How do you grip a protein surface that is oily in one place and charged in the next? Nonpolar side chains gain from leaving water, while charged ones pay for it unless they find a partner. Our target, the large ribosomal subunit protein bL9 from Bacillota, presents both kinds within one site.

Here is the target: MKVILLTDVKGMGKKGDLLEAKDGYARNYLLPRELAMEATPSNLRELDHQNAAKDKKEIKALEKAEALKNKMEKEVLEMKVKAGEAGRIFGSVTAMDISTGLKRLGYNVDKKRIVLEHPLKTLGEHEVKLKLHPQVQAKIRLLLVGEE

And here is our starting minibinder, 94 residues long: SSEEAEKLVELARKASPKGVVYIMLRLLYAQRAGVKLSPEGQKALLEIAKILSEKVPDKDIEKNIKSLFPGISDEDAHRRSAALQRFVFMILNQ

Predicted complex (target, then binder):
């Protein structure tokens, strides 16, 4: 029968492990001594509910990153930049400048999260990659427009 | 939705072992958040659990989790691996 260990059992496994045990051993030793419980759907759901709190911080961080990705990718994000003549950007737009501009739009994204091979030098639309979480990456569309 | 369910199954079929582990973790997290699946979603969940079982031996789940979450402690990696294995077992057996 499949059982879930309720404590570390030397030579068998760690607390929480799902493993196969002989029916007699489980029924006559493991279960009566509360060293394990039967891996029924009810017991599995109950155990997962109890363990969910331990992952809450990581789940929340992942959900936050995914929500931010969805919000930022929904539209073209406009940033005003200083431009020289003929539509060229005065100097260039760096990851720091993008971070500052995004903050003004309500998006708090650290420059370390901004993937930019080369500073941006022209007005218009640019695709910029953001590392919002190790498992969540966004491709945002920045529209760089000139200030007067 | 039915179209999203089908796309997720196809993604799992094409994914690396690490990719399939990640997909199953996200599904576990969705269940923990109270997301209820349609009949099509339940069917997709079962199919993805089968794909994970075919692509990733139980012993390899923990190392794939360590690869997905750089800096994770050994304790947390083991706990997430055990939780994922229990979730897959529950799906495959009802």
């Amino acid at each position: 029968m499949k059982v879930i260990l309720l404590t570390d059992v030397k030579g068998m496994g760690k607390k929480g492990d799902l493993l196969e045990a002989k029916d007699g051993y489980a029924r006559n030793y493991l279960l009566p001594r509360e060293l394990a419980m039967e891996a029924t759907p009810s017991n599995l759901r109950e155990l997962d509910h109890q363990n969910a709190a331990k992952d809450k911080k990581e789940i929340k961080a992942l959900e936050k990153a995914e929500a931010l990705k969805n919000k930022m990718e929904k539209e073209v994000l406009e940033m005003k930049v200083k431009a020289g003549e003929a539509g060229r950007i005065f100097g260039s737009v760096t990851a720091m400048d993008i971070s500052t501009g995004l903050k003004r739009l309500g998006y708090n994204v650290d420059k370390k999260r901004i993937v930019l091979e080369h500073p941006l030098k022209t007005l218009g639309e640019h695709e910029v990659k953001l590392k919002l979480h190790p498992q969540v990456q966004a491709k945002i569309r920045l529209l760089l427009v000139g200030e007067e | 939705s039915s179209e999203e369910a089908e796309k997720l199954v196809e993604l799992a079929r094409k994914a690396s072992p690490k990719g399939v582990v990640y997909i199953m973790l996200r599904l576990l997290y969705a269940q923990r958040a109270g997301v209820k699946l349609s009949p099509e979603g339940q069917k997709a969940l079962l199919e993805i659990a089968k794909i994970l079982s075919e692509k990733v031996p139980d012993k390899d789940i923990e190392k794939n989790i360590k690869s997905l979450f750089p800096g994770i402690s050994d304790e947390d990696a083991h706990r997430r691996s055990a939780a994922l294995q229990r979730f897959v077992f529950m799906i495959l057996n009802q």

Every structure and every change in binding we discuss comes from computation, with nothing measured at the bench. Each variant is compared with the template it is built on, meaning the best design so far. Replacements are always in the binder, which meets the target mainly through its second and fifth helices.

## Variant 1: Tyr22Ile/Phe89Tyr/Met90Leu

In binder helix 2, Tyr22 lies against target Gln135 and hydrogen-bonds to its backbone. In helix 5, Phe89 covers target Lys2, Leu18, Ala39 and Leu44, while Met90 touches Leu44 and Arg45.

Together, the replacements are predicted to be beneficial, and this becomes the template. Ile22 still touches Gln135 without the hydrogen bond, Tyr89 loses Ala39, and Leu90 adds target Pro41. Leucine may fit this nonpolar patch better, but we cannot apportion the credit.

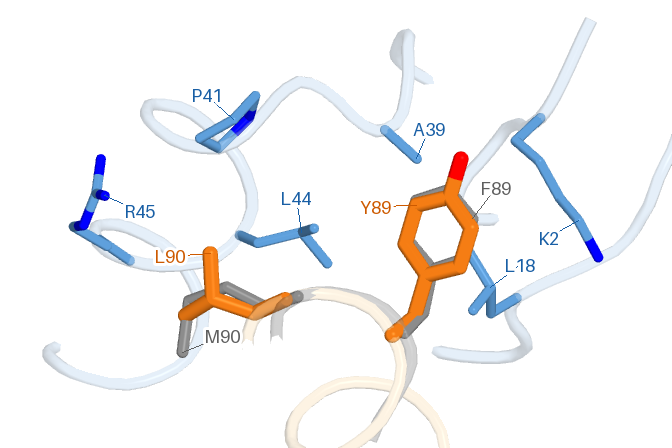
Phe89Tyr and Met90Leu, with old side chains gray and new ones orange, beside target Lys2, Leu18, Pro41 and Leu44 in blue. Only one of the repeated predictions is pictured each time, with dashes for its possible hydrogen bonds; the text follows the consensus of the predictions, so the two can differ.

## Variant 2: Arg79Ala/Arg86Leu/Gln94Ile

On helix 5, Arg79 forms salt bridges with target Asp55 and Glu58. Binder Arg86 hydrogen-bonds to the backbone of target Gly16 and rests on Leu44 and Leu47. The binder's last residue, Gln94, grazes target Arg45.

The prediction is strongly deleterious. No reliable bound arrangement emerges, so we have no new contacts to read. Leucine can imitate arginine's greasy stem but not its hydrogen bonding, which may be part of the cost.

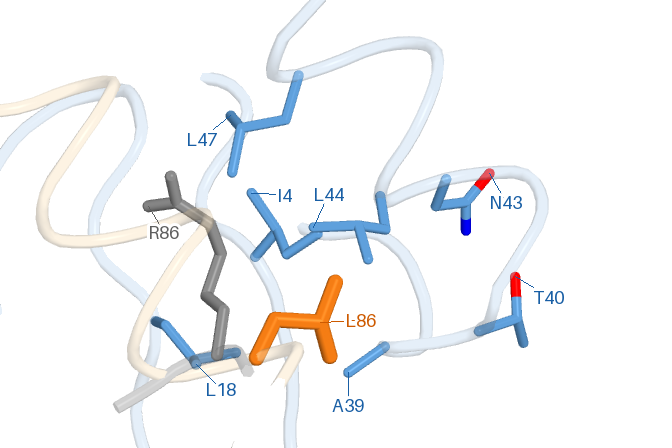
Arg86Leu, with target Ile4, Leu18, Leu44 and Leu47.

## Variant 3: Ile22Val/Leu90Met/Asn93Arg

Ile22 sits against target Gln135, and Leu90 against target Pro41, Leu44 and Arg45. Asn93, at the end of helix 5, only brushes Pro41.

This set is predicted to be deleterious. Arg93 now rests on Pro41, but Val22 hardly reaches Gln135 and Met90 keeps only Leu44. Thinner packing at those two positions is a plausible cause.

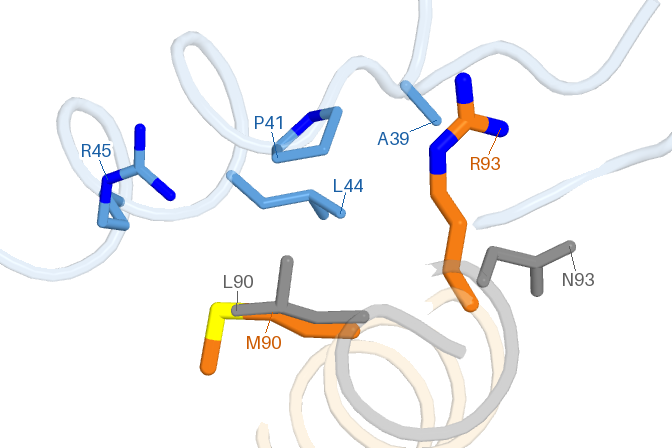
Leu90Met and Asn93Arg near target Pro41, Leu44 and Arg45.

## Variant 4: Tyr89Glu

The binder's Tyr89 lays its ring across target Lys2, Leu18 and Leu44.

Glutamate here is predicted to be strongly deleterious, and the binder can no longer be placed with confidence. You might expect Lys2 to welcome an acid, but the patch is largely nonpolar. Losing the ring and pushing a charge against leucines probably outweighs any attraction.

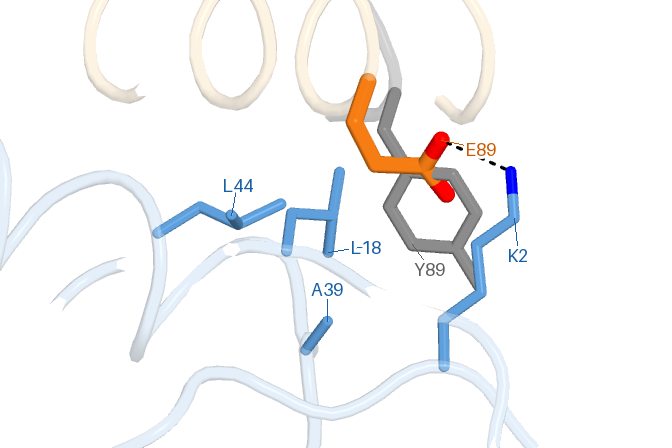
Tyr89Glu among target Lys2, Leu18, Ala39 and Leu44.

## Variant 5: Leu68Phe/His78Arg/Ala82Gly

Leu68, in helix 4, has no consistent partner. In helix 5, His78 touches target Lys14 and hydrogen-bonds to Asp17, while Ala82 skims target Gly16 and Asp17.

We get a strongly deleterious prediction, with no trustworthy complex. Arginine may not reproduce histidine's fit, and glycine may loosen the helix, though neither idea is tested alone.

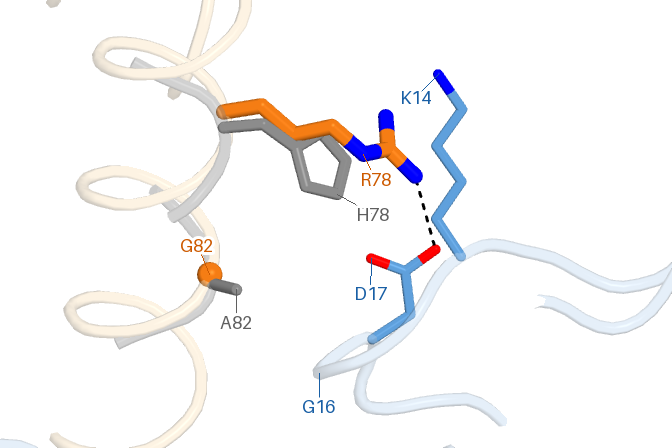
His78Arg and Ala82Gly beside target Lys14, Gly16 and Asp17.

## Variant 6: Arg26Gln/Ala82Trp/Leu90Ala

Arg26, in helix 2, hydrogen-bonds to the backbone of target Gln135. Ala82 lies just within reach of target Gly16 and Asp17, and Leu90 covers target Pro41, Leu44 and Arg45.

These replacements are predicted to be highly deleterious, leaving the binder's placement uncertain. Tryptophan could crowd the target, and alanine could leave the nonpolar patch underfilled. Variant 1 remains our template.

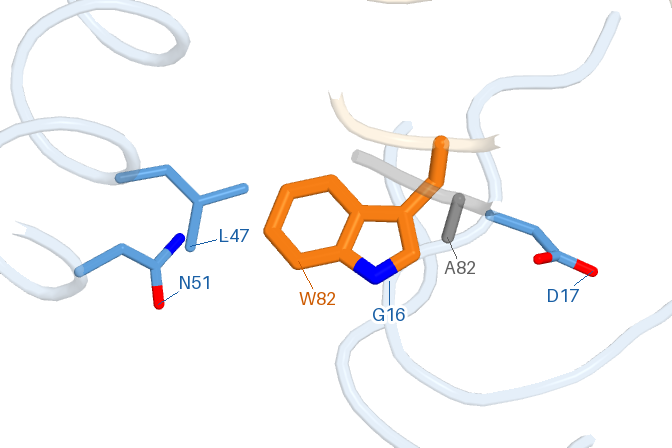
Ala82Trp, with target Gly16, Asp17, Leu47 and Asn51.

## Variant 7: Ile22Arg/Leu28Arg/Tyr89Phe

Ile22 touches target Gln135, and Leu28, further along helix 2, grazes target Asp48. Tyr89 covers target Lys2, Leu18 and Leu44.

The combination is predicted to be beneficial, and we carry all three forward. Arg28 forms salt bridges with target Asp48 and Asp55, the backbone of Arg22 hydrogen-bonds to Gln135, and Phe89 regains target Ala39. Binder Tyr29 and Ala33 also settle against target Ile59, although binder Arg32 and Arg79 each lose a salt bridge. Facing acids with arginine instead of leucine is an appealing explanation, but the other replacements may contribute.

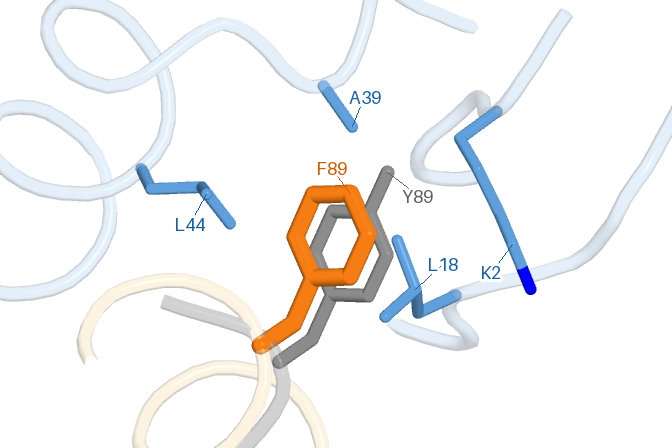
Tyr89Phe against target Lys2, Leu18, Ala39 and Leu44.

## Variant 8: Arg26Lys

In this template, binder Arg26 makes a salt bridge with target Glu66.

Lysine is predicted to be neutral, so the template stands. Lys26 loses that bridge and merely brushes target Gln135, while binder Arg28 loses its bridge to target Asp48. Apparently neither pairing is decisive here, perhaps because water competes well for these charges.

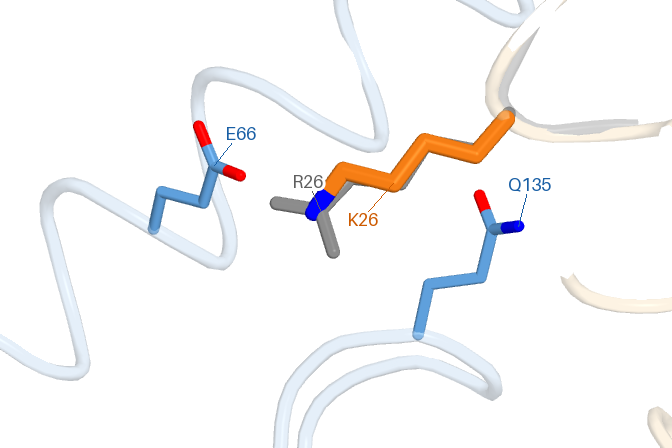
Arg26Lys, with target Glu66 and Gln135.

## Variant 9: Arg26Lys/Phe69Tyr/Ala83Arg

Arg26 pairs with target Glu66, and Phe69, in a binder loop, rests on target Pro134. Ala83, in helix 5, makes no lasting contact.

The predicted effect is beneficial, giving us a new template. Lys26 grazes target Gln135, Tyr69 stays on Pro134, and Arg83 bridges to target Asp55 and Glu58. Since Arg26Lys alone is neutral and the loop keeps its partner, the new salt bridges are the likeliest explanation, although Ala83Arg is not isolated.

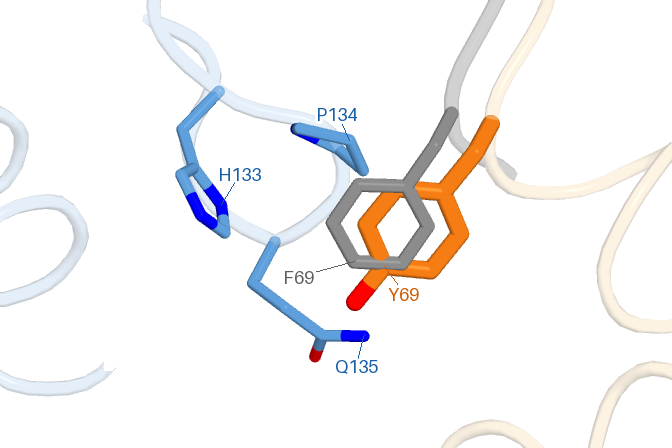
Phe69Tyr beside target His133, Pro134 and Gln135.

## Variant 10: Arg32His

From helix 2, Arg32 lies along target Asp48 and Asp55, hydrogen-bonding to the backbone of the first and forming a salt bridge with the second.

Histidine comes out as deleterious in the prediction. It hydrogen-bonds to Asp48 and touches target Ala52, but loses Asp55. Shorter and mostly uncharged, it probably cannot span these acids, and binder Arg28 regaining Asp48 does not make up the difference.

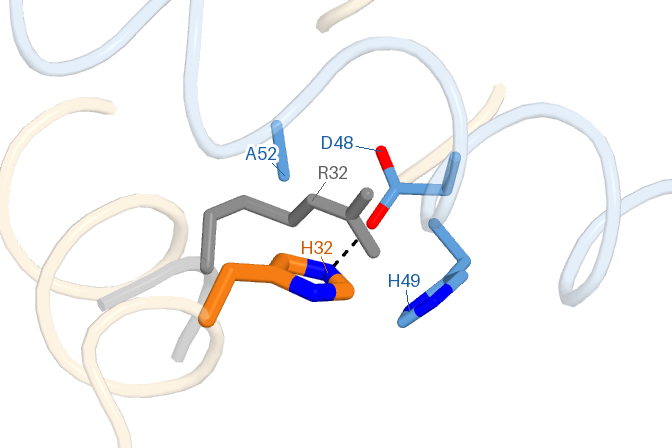
Arg32His near target Asp48, His49 and Ala52, with the old binder overlaid on the new pose.

## Variant 11: Arg32His/Gly71Asp/Leu90Met

Arg32 spans target Asp48 and Asp55, the binder's loop residue Gly71 has no regular partner, and Leu90 covers target Pro41, Leu44 and Arg45.

This variant is predicted to be strongly deleterious. His32 holds only Asp48, Asp71 skims target Lys131 and Gln137, and Met90 loses Pro41. The setback exceeds that of Arg32His alone, suggesting an added cost from one or both companions.

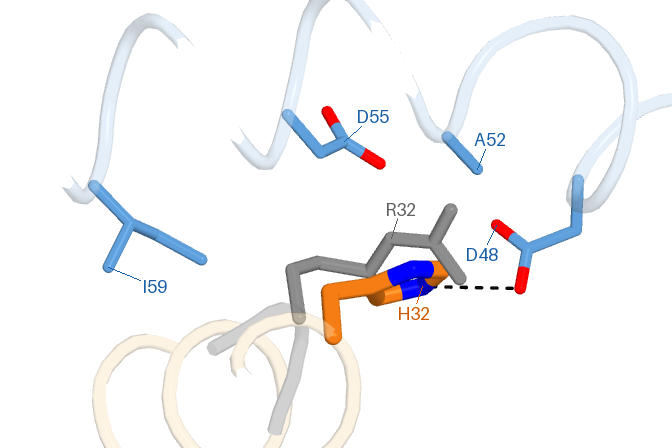
Arg32His, with target Asp48, Ala52, Asp55 and Ile59.

## Variant 12: Gly71Asp

Now we take the loop replacement alone, starting from a glycine with no stable target contact.

It is predicted to be neutral and is not kept. Asp71 gains a salt bridge with target Lys131, but binder Arg32 loses packing against target Asp48 and Asp55, so the effects may cancel. For the extra damage in variant 11, this points toward Leu90Met or an interplay among the replacements.

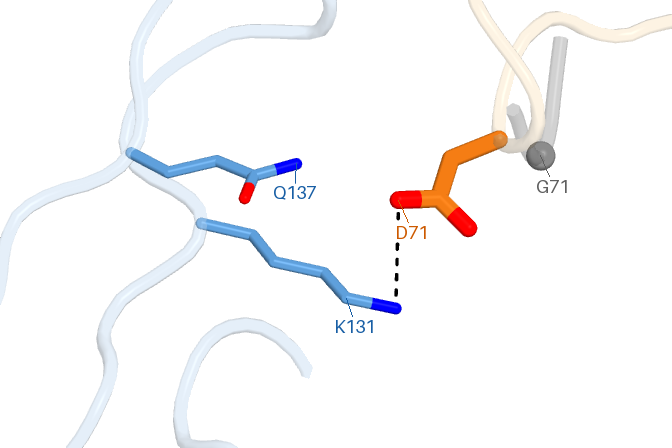
Gly71Asp near target Lys131 and Gln137, with the old binder superimposed on the new pose.

## Variant 13: Arg79Ser

Arg79, on helix 5, currently forms a salt bridge with target Glu58.

Serine is predicted to be beneficial and enters the template. Ser79 itself just grazes target Lys54. Elsewhere, binder Arg28 recovers target Asp48 and binder Tyr29 hydrogen-bonds to Glu58, although binder Asp76 also comes near that like charge. With Arg80 and Arg83 close by on the same binder helix, Arg79 may be surplus, and removing it may ease crowding among positive charges.

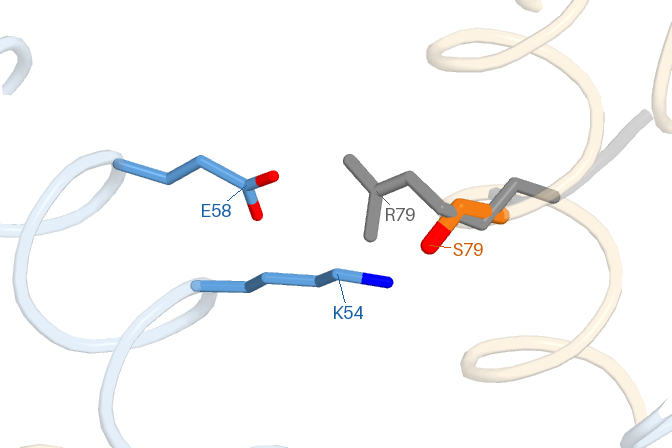
Arg79Ser beside target Lys54 and Glu58.

## Variant 14: Arg28Tyr/Leu68Met/Phe89Trp

Arg28 bridges target Asp48 and Asp55, Leu68 lightly touches target Pro134, and Phe89 covers target Lys2, Leu18, Ala39 and Leu44.

Here the prediction is deleterious. Trp89 keeps the same partners and Met68 settles onto Pro134, while Tyr28 touches and hydrogen-bonds to Asp55 alone. The lost salt bridges are the natural suspect, though tryptophan's bulk could matter too.

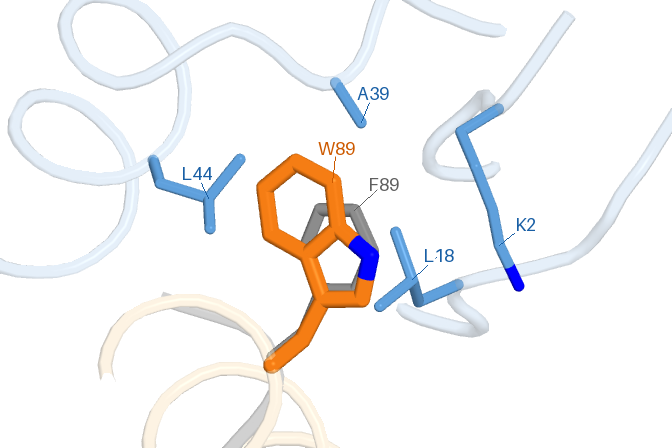
Phe89Trp among target Lys2, Leu18, Ala39 and Leu44.

## Variant 15: Lys26Gln/Tyr29His/Gln94Met

Lys26 rests on target Gln135. Tyr29, in helix 2, lies over target Glu58 and Ile59 and hydrogen-bonds to the glutamate, while Gln94 brushes target Arg45.

The trio is predicted to be deleterious. Gln26 keeps Gln135, Met94 finds no steady partner, and His29 makes only glancing contacts. Binder Arg22 also loses its hydrogen bond to Gln135. The smaller ring at position 29 probably falls short of the target helix.

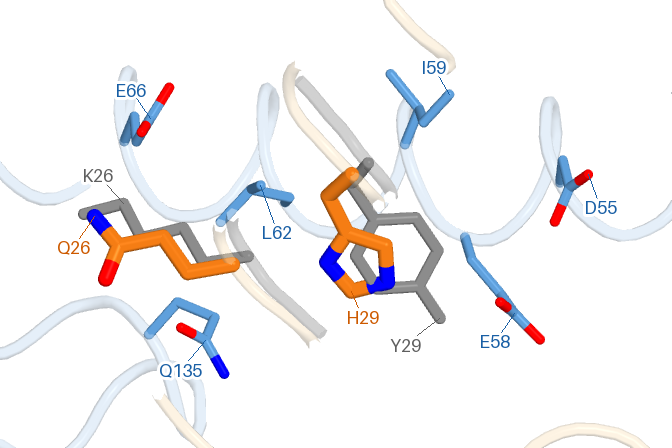
Tyr29His and Lys26Gln, with target Glu58, Ile59, Leu62 and Gln135.

## Variant 16: Tyr29Ala/Arg32Lys/Arg83Ser

Tyr29 engages target Glu58 and Ile59, and Arg32 holds target Asp48 and Asp55. Arg83 runs along target Asn51 and Lys54 and pairs with Asp55 and Glu58.

A strongly deleterious effect is predicted. Ala29 and Ser83 have no lasting contacts, Lys32 keeps only Asp55, and binder Arg22 and Arg28 lose interactions too. Shortening side chains on both helices at once probably undermines their shared hold on the acidic stretch.

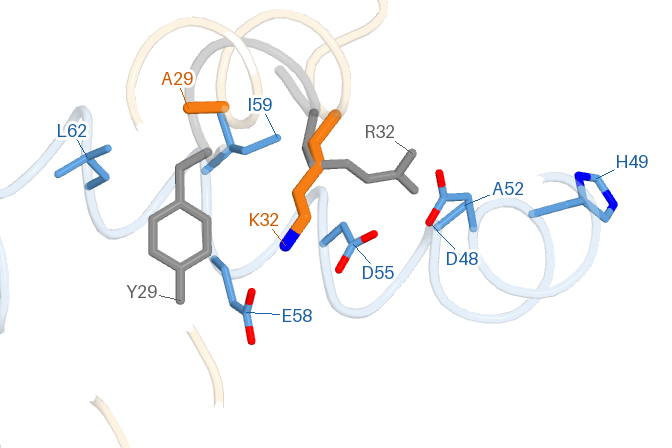
Arg32Lys and Tyr29Ala opposite target Asp48, Asp55, Glu58 and Ile59.

## The design and its lessons

Variant 13 is the best overall, with a confidently modelled interface and predicted binding far better than at the start. It carries Tyr22Arg/Arg26Lys/Leu28Arg/Phe69Tyr/Arg79Ser/Ala83Arg/Met90Leu.

Its sequence is: SSEEAEKLVELARKASPKGVVRIMLKLRYAQRAGVKLSPEGQKALLEIAKILSEKVPDKDIEKNIKSLYPGISDEDAHSRSARLQRFVFLILNQ

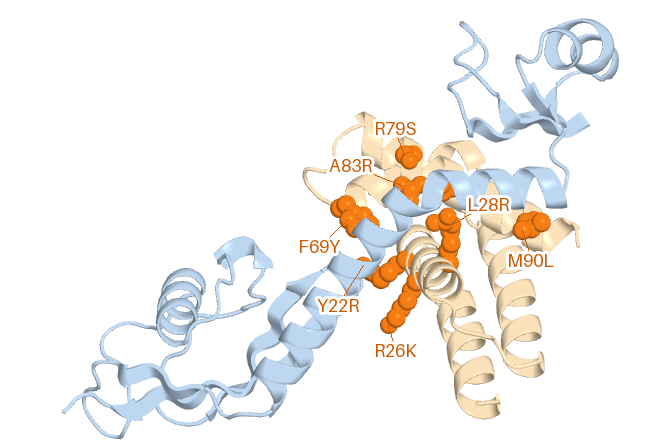
The whole final complex, with the target pale blue, the binder pale orange and side chains that differ from the start as orange spheres.

So what does this target want? Opposite its Asp48, Asp55 and Glu58, the predictions favor arginines at binder positions 28, 32 and 83, with the most direct evidence at 32, and tyrosine at 29 reaching target Glu58 and Ile59. Placement seems to matter more than total charge: serine is preferred to arginine at 79, and an extra salt bridge from 71 brings no net gain.

Over target Leu18, Ala39, Pro41 and Leu44, the predictions favor phenylalanine or tyrosine at binder position 89 and leucine at 90. The favored designs also keep binder His78 and Arg86 against target Asp17 and Gly16, and the best of them reaches target Pro134 and Gln135 through binder Arg22 and Tyr69, though none of these four is tested alone.

The clearest things to avoid, by these predictions, are an acid at binder position 89 and histidine at 32. The combined replacements also argue against smaller side chains at 29 and 83, and methionine or alanine at 90.